Client: The target is large ribosomal subunit protein bL17: MPGTRKLGRDTAHRTAMLRGMVTFLLENGKIETTVTRAKEVRSLTEKLITLAQENNLHNQRMALSFITKEDVTHKLFSEIAPKYADRKGGYTRITKIGPRRGDAAEMAIIELI

The starting antibody Fv is: VH: DVQLQESGPSLVKPSQTLSLTCSVTGDSIDNKVSSWIRKFPGNRLEYMGFVFIPGMYDYNPSLKSRISITRDTSKNQYYLDLNSVTTEDTATYYCANDQLSYWGQGTLVTVSA VL: DIVLTQSPATLSVTPGNSVSLSCRASQSVINQLHWYQQKSHESPRLLIKYASTLMSGIPSRFSGSGSGTDFTLSINSVETEDFGMYFCQQDSSDPITFGGGTKLEIK

In silico complex, binder last:
């Protein structure tokens, strides 16, 4: 496949998880996860929102290569990105909500502003 | 002001790998689509491909598995590797950023025995 | 691949006159047709996006029109600085493709 590098197993699983979490955040407006994952999801989500500021078919096809649901991709371009037309980044907020029971992982909510 | 500068060899022998670097100043490549385009003798332009966030890249089918476009956001640089070149790959190579909004000055690469 | 056919290949004009450059697509690109200028030894310069949106810093004597398959770049009262190559580009369908160019030269 053009441009594809073989990823390590942990990297491939992590990439798939991040794609799913970014798609969920765009679909539902917020997601609860660990602080570490929230920061990664923020980085990817904000780059996709910035890409979607220019609504053309090429950008839609690019976003479809990452976002796992077609209706969420359309929502990104038609509803989500237009809300931030006057911004350059800062489309999300992370709120720390303390450690999780069990493994005590530091938890957060990441949400679209 | 955004500026792009291509760098690399001007002469490459057939069957070798052509490797070019695009250095970007005045803006971050982190949230921008990074592309390579080439212009053949006779002024024909060919879009080669792009790279963006992890997992988001694509290449012109005409180049198939010969091409790789990668980036290093910490250096604000991105790269073209074109394997197994022939004399037909002789062209002026341009890097462009932000949906082909900003182009470098181009670098002529000659493939000759 | 979408083929963009530009005509004429060369257009000779006396400064002060107006010209129109044609770009025709092999299938509809809706309005996803963009125009570039490239002078000798310079980088391409984006003039017009989405058929008709003039980019910031581009003189108002440039304008674009068209949709679907037929597009026109117009230069009202050509100036000596306008001579060079003009390309159209589409991003409606992958891969991105460019037209063959029109050379605008002094008559």

Consultant: All structures and binding changes here are computed predictions, not measurements.

Client: Numbering each chain sequentially, with HC or LC marking the antibody's heavy or light chain, what do HC M56I and LC Q32E do?

Consultant: They give a predicted gain, and this mutant becomes the parent sequence. HC I56 keeps methionine's contacts with target M62 and F66 but gives up L48. LC E32 retains the packing and backbone hydrogen bond with target L57 and adds contact with N56. Either substitution could be responsible.

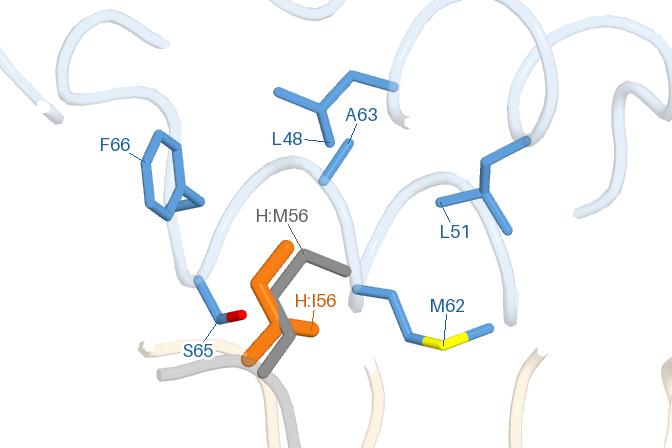
HC M56I is shown with the old side chain in gray, the new in orange, and target L48, L51, M62, S65 and F66 in blue. The close-ups each come from a single predicted structure, whose polar contacts are dashed; the description keeps to bonds found in a majority of the models.

Client: What about LC S92A?

Consultant: Predicted affinity decreases sharply, so the parent sequence stays. LC S92 hydrogen-bonds to target R61 through its backbone, which alanine could also do, yet the mutant has no reliable docked structure. The contacts do not explain this loss.

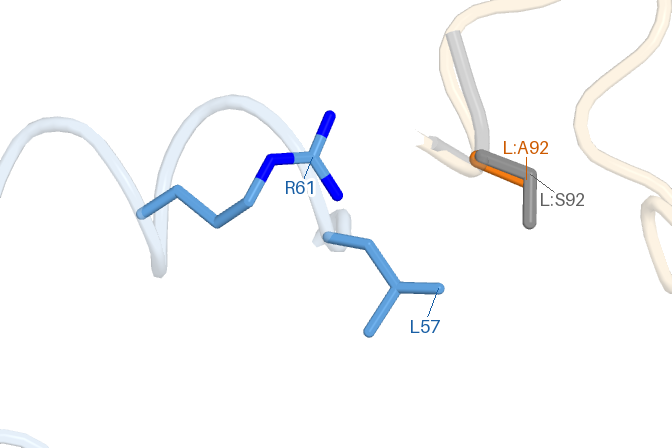
LC S92A is overlaid on the parent structure beside target L57 and R61.

Client: And LC S92A together with HC I53M?

Consultant: This pair is favored by the calculation and carried forward. HC M53 keeps isoleucine's contacts with target L44, K47 and L48 and also reaches F66, while LC A92 preserves the backbone bond to target R61. Nearby, HC F52 gains target M62, HC F50 loses target H58, and HC R71 no longer sits near the like charge of target K47. Since LC S92A alone is disfavored, the gain points to HC M53, whose flexible chain may fit this hydrophobic patch better.

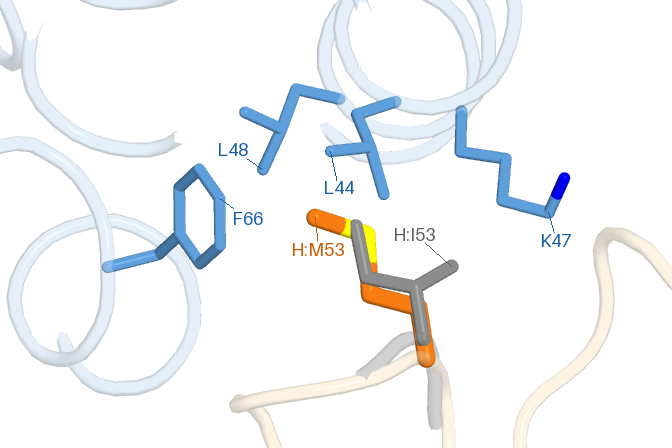
HC I53M appears among target L44, K47, L48 and F66.

Client: How do LC Y50L and LC A92M fare?

Consultant: They bring a large predicted loss and are dropped. LC Y50 lies against target E54 and N56 and hydrogen-bonds to both, which a leucine side chain cannot do. Methionine at LC 92 also adds bulk near target R61. The mutant cannot be placed with confidence, so both explanations are inferences.

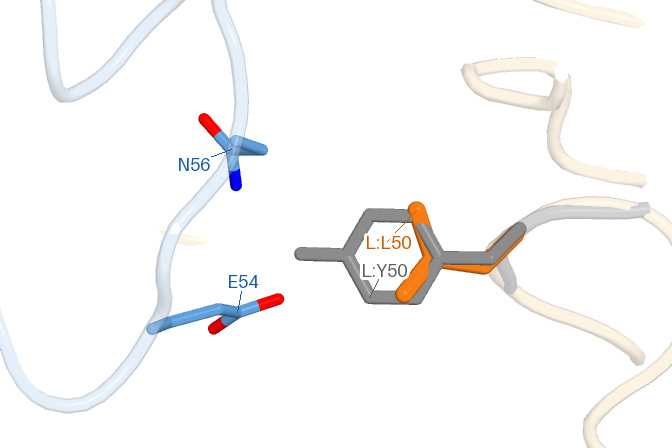
LC Y50L is superimposed on the parent structure near target E54 and N56.

Client: What happens with HC F52T and LC D94S?

Consultant: The mutant is expected to be a much weaker binder and is not kept. No dependable complex emerges, but in the parent sequence HC F52 rests on target K47, L51 and M62, and LC D94 forms a salt bridge with target R61. Losing the ring, the charge or both plausibly accounts for it.

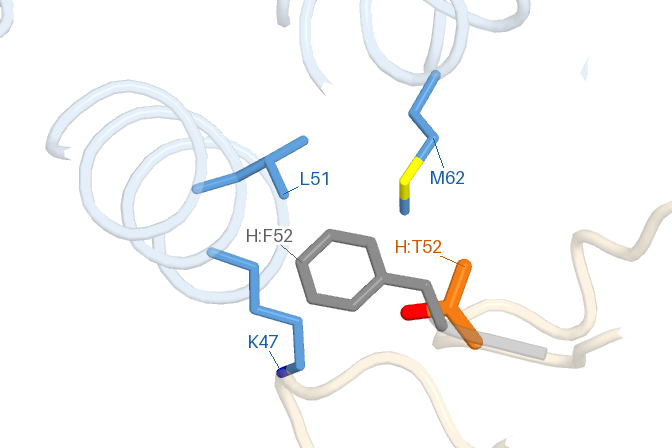
HC F52T is laid onto the parent structure with target K47, L51 and M62.

Client: How about HC F50L with LC S93T and LC D94E?

Consultant: The calculation strongly disfavors them, leaving the parent sequence unchanged. HC F50 touches target M62, LC D94 pairs with target R61, and LC S93 only grazes that arginine. Leucine removes an aromatic face, and glutamate keeps the charge but holds it farther out. Shape may therefore matter, though the mutant's placement is too uncertain to tell.

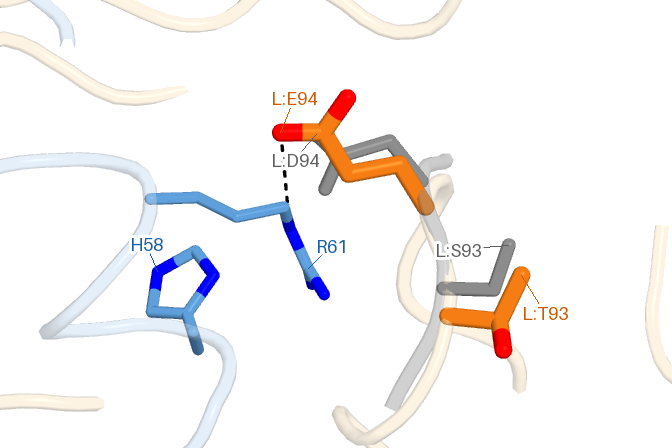
LC D94E and LC S93T are drawn with target H58 and R61.

Client: What do HC F52M, HC G55Y and HC Q99L do together?

Consultant: They are predicted to destabilize the complex greatly and are discarded. With no trustworthy structure, there are several candidate causes. HC 52 loses its ring, leucine cannot form the hydrogen bond from HC Q99 to target N59, and tyrosine may crowd the spot where HC G55 skims target R19, S65 and F66.

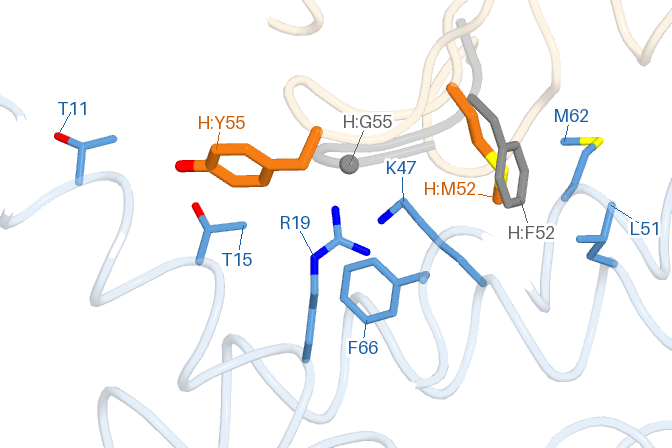
HC G55Y and HC F52M are overlaid on the parent structure near target R19, K47, L51, M62 and F66.

Client: Suppose two residues trade places, with HC M53I and HC I56M?

Consultant: Predicted affinity decreases, so these reversions are not adopted. HC I53 touches the same target residues as methionine, and HC M56 regains target L48. HC D30 gains packing against target K47, while HC F52 loses target M62. That last change may contribute, but the contacts offer no clear explanation.

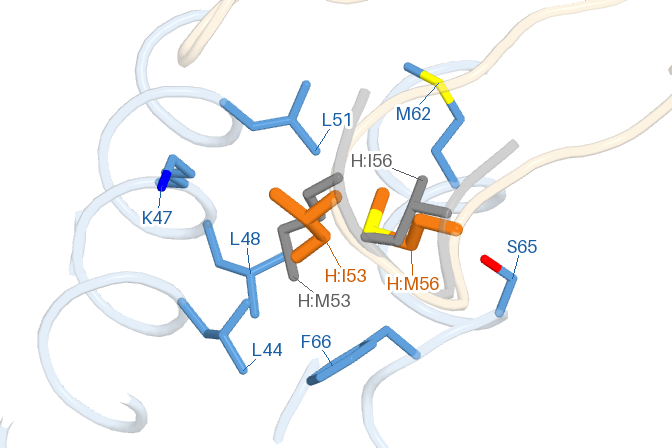
HC M53I and HC I56M are shown with target L44, K47, L48, M62 and F66.

Client: What about LC A92V with LC D94E?

Consultant: The result is a large predicted loss, and neither is retained. Both parent residues engage target R61, through a backbone bond and a salt bridge respectively. A branched valine or a longer acid could disturb that geometry, although the mutant yields no credible structure to confirm it.

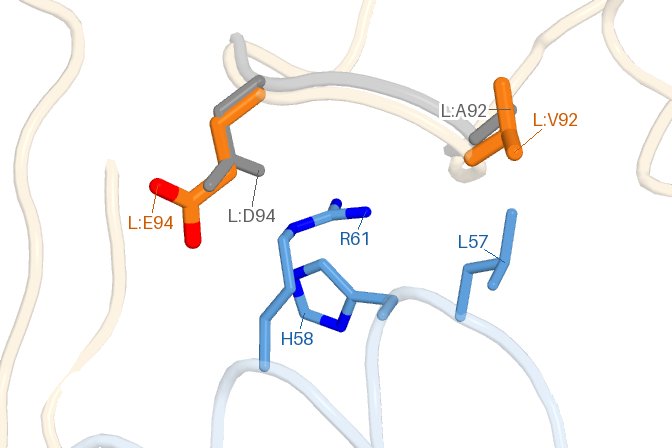
LC D94E and LC A92V are superimposed on the parent structure beside target L57, H58 and R61.

Client: And HC M53L alone?

Consultant: Predicted affinity falls steeply, so methionine stays. HC M53 spans target L44, K47, L48 and F66, whereas the leucine mutant finds no convincing placement. Isoleucine can occupy this site too, which suggests that leucine's particular shape is the difficulty and hydrophobicity alone is insufficient.

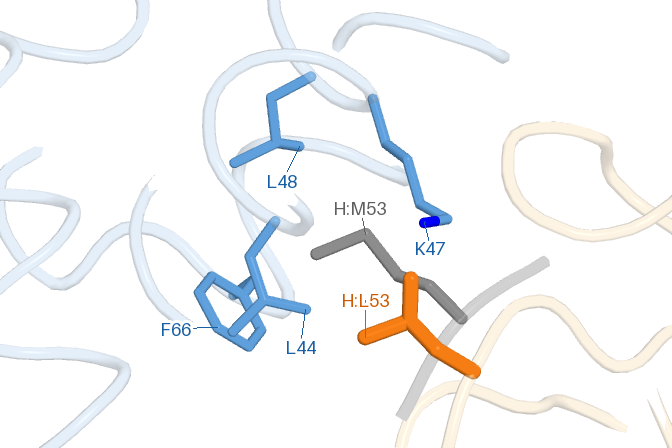
HC M53L is laid onto the parent structure among target L44, K47, L48 and F66.

Client: How do HC F50Y and LC I96H compare with the parent sequence?

Consultant: They are strongly disfavored by the calculation and left behind. HC Y50 keeps target M62 and adds H58, LC H96 adds a hydrogen bond to its contact with target H58, and the HC G55 backbone bonds to target R19. These extra contacts do not explain the loss. Perhaps burying new polar groups costs more than the bonds repay.

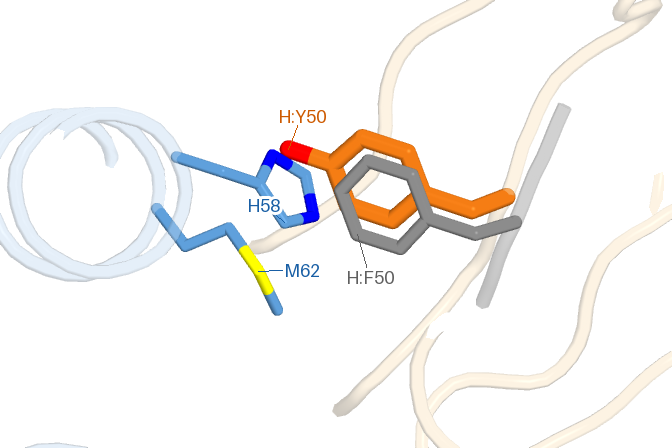
HC F50Y appears beside target H58 and M62.

Client: What does LC D91M do?

Consultant: It is predicted to stabilize the complex and joins the parent sequence. Like aspartate, LC M91 lies against target H58 and bonds to R61 through its backbone. With the same partners, the likely benefit is chemical: methionine can cover the histidine ring without the cost of stripping water from a charged group.

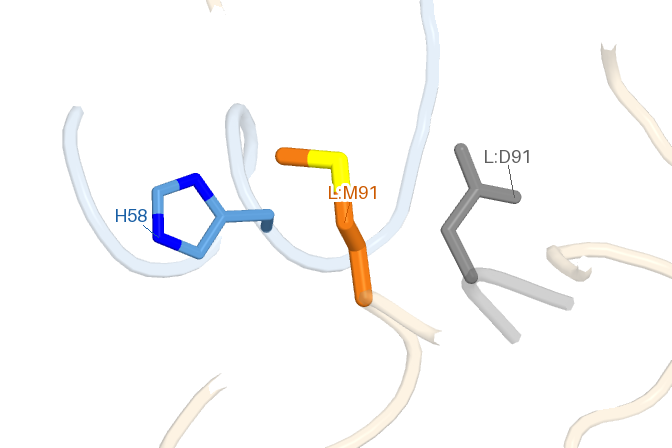
LC D91M is drawn next to target H58.

Client: What follows from HC F52W, LC M91Q and LC S93D?

Consultant: A much weaker binder is expected, so the parent sequence stands. HC W52 adds target L48 to the phenylalanine's contacts, but the antibody shifts, with HC I56 losing target M62 and HC Q99 meeting target E54. Both LC positions keep their partners. The larger ring may force the shift, though the more polar LC substitutions could also contribute.

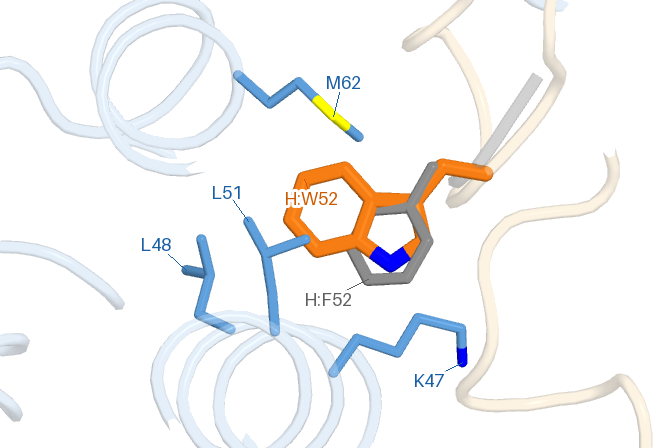
HC F52W is shown among target K47, L48, L51 and M62.

Client: And HC F50W with HC Y59F?

Consultant: Predicted affinity drops a long way, and the pair is set aside. HC W50 touches target H58 and M62, as phenylalanine does in the current parent sequence. HC F59 reaches target P2, where tyrosine has no consistent contact. Tryptophan may be too bulky, but the contacts reveal no cause.

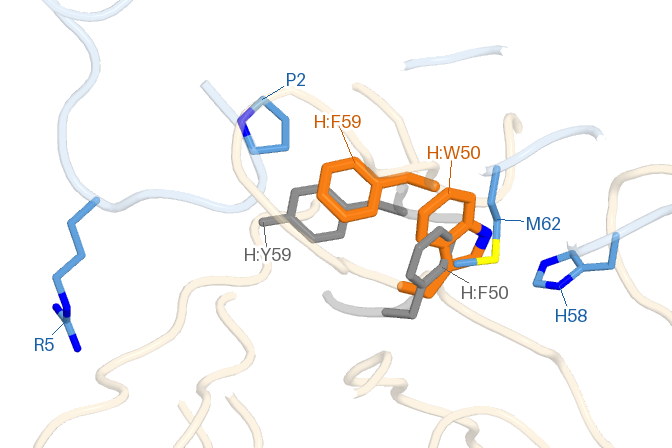
HC F50W and HC Y59F appear with target P2, R5, H58 and M62.

Client: How about LC E32P and LC Y50N?

Consultant: That mutant shows a predicted loss and is not carried forward. LC P32 still touches target N56 but loses both the packing and the hydrogen bond with L57. LC N50 merely brushes target E54, giving up tyrosine's bonds to E54 and N56. Both substitutions probably loosen the hold on this loop and the adjoining helix.

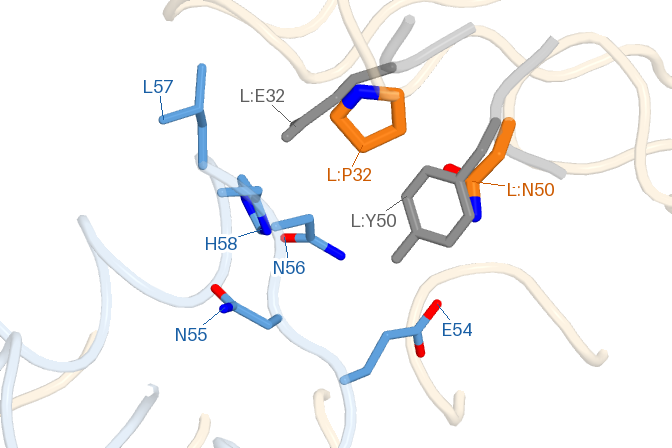
LC E32P and LC Y50N are drawn along target E54 through H58.

Client: What about HC N31D, HC F52Y and LC I30L?

Consultant: Predicted affinity increases, and all three enter the parent sequence. HC Y52 preserves the ring's contacts with target K47, L51 and M62 and adds a hydrogen bond to the K47 backbone. LC L30 settles against target L57, which isoleucine hardly reaches. HC 31 stays peripheral, grazing target T50 but no longer K47. The new bond and packing are plausible contributors, though neither is isolated.

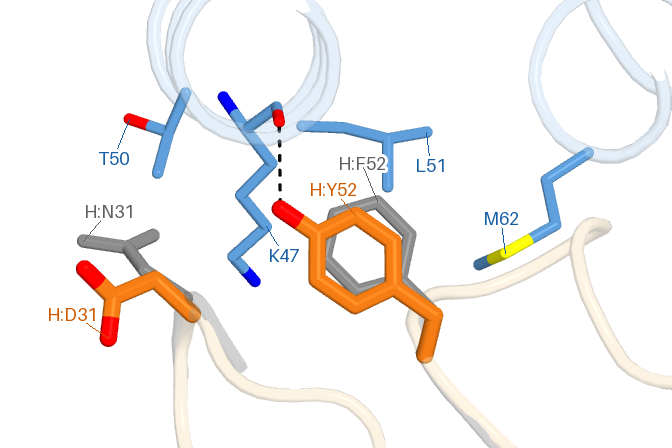
HC F52Y and HC N31D are shown with target K47, T50, L51 and M62.

Client: What happens with HC V33A and HC I56T?

Consultant: They are predicted to destabilize the complex substantially and are not kept. HC A33 still meets target M62, but HC T56 only skims M62, S65 and F66. The antibody shifts: HC Y52 loses its packing against target K47, LC L30 loses target L57, and HC Q99 trades a bond to target H58 for one to N56. Smaller, less hydrophobic side chains probably support this patch poorly.

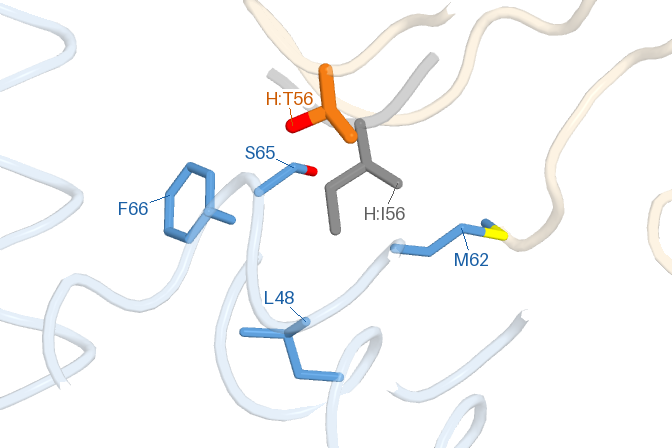
HC I56T appears near target L48, M62, S65 and F66.

Client: Which sequence comes out best overall?

Consultant: The calculation favors this one: VH: DVQLQESGPSLVKPSQTLSLTCSVTGDSIDDKVSSWIRKFPGNRLEYMGFVYMPGIYDYNPSLKSRISITRDTSKNQYYLDLNSVTTEDTATYYCANDQLSYWGQGTLVTVSA VL: DIVLTQSPATLSVTPGNSVSLSCRASQSVLNELHWYQQKSHESPRLLIKYASTLMSGIPSRFSGSGSGTDFTLSINSVETEDFGMYFCQQMASDPITFGGGTKLEIK

It carries HC N31D, F52Y, M53 in place of I53, and M56I, plus LC I30L, Q32E, D91M and S92A. It is expected to be a much stronger binder than the start, and its interface is modelled with confidence.

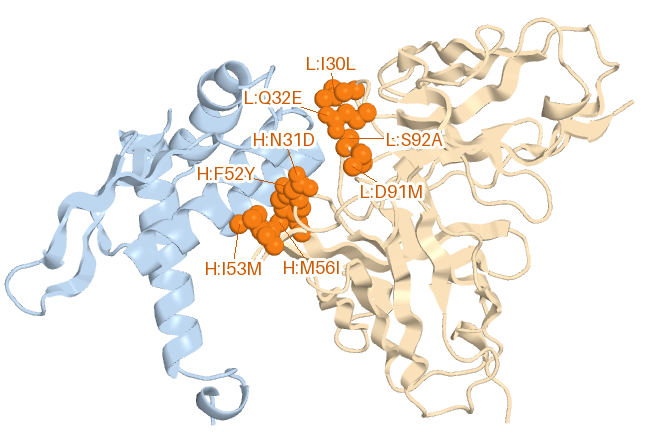
The whole final complex shows the target in pale blue, the binder in pale orange, and side chains that differ from the start as orange spheres.

Client: So what does this target want from a binder?

Consultant: The predictions favor closely fitted hydrophobic side chains over the helical surface formed by target L44, L48, L51, M62 and F66. That means methionine at HC 53, isoleucine at HC 56, valine at HC 33, phenylalanine at HC 50 and a single aromatic ring at HC 52, where tyrosine can also bond to the target backbone. Nonpolar LC M91 and LC I96 suit target H58, and LC L30 covers target L57.

Around these, the favored design keeps salt bridges from HC D30 to target K47, LC K49 to target E54 and LC D94 to target R61, although HC R71 again lies near the like charge of target K47. Hydrogen bonds join LC Y50 to target E54 and N56, LC E32 to the target L57 backbone, HC Q99 to target H58 and N59, and the LC 91 and 92 backbones to target R61.

The calculation disfavors leucine at HC 53, and favors alanine at LC 92 only alongside HC M53. From combined substitutions, and so less certainly, it also argues against tryptophan or loss of the ring at HC 50 and 52, replacing LC Y50 or LC D94, enlarging LC 92, and putting polar side chains at HC 56 or LC 96.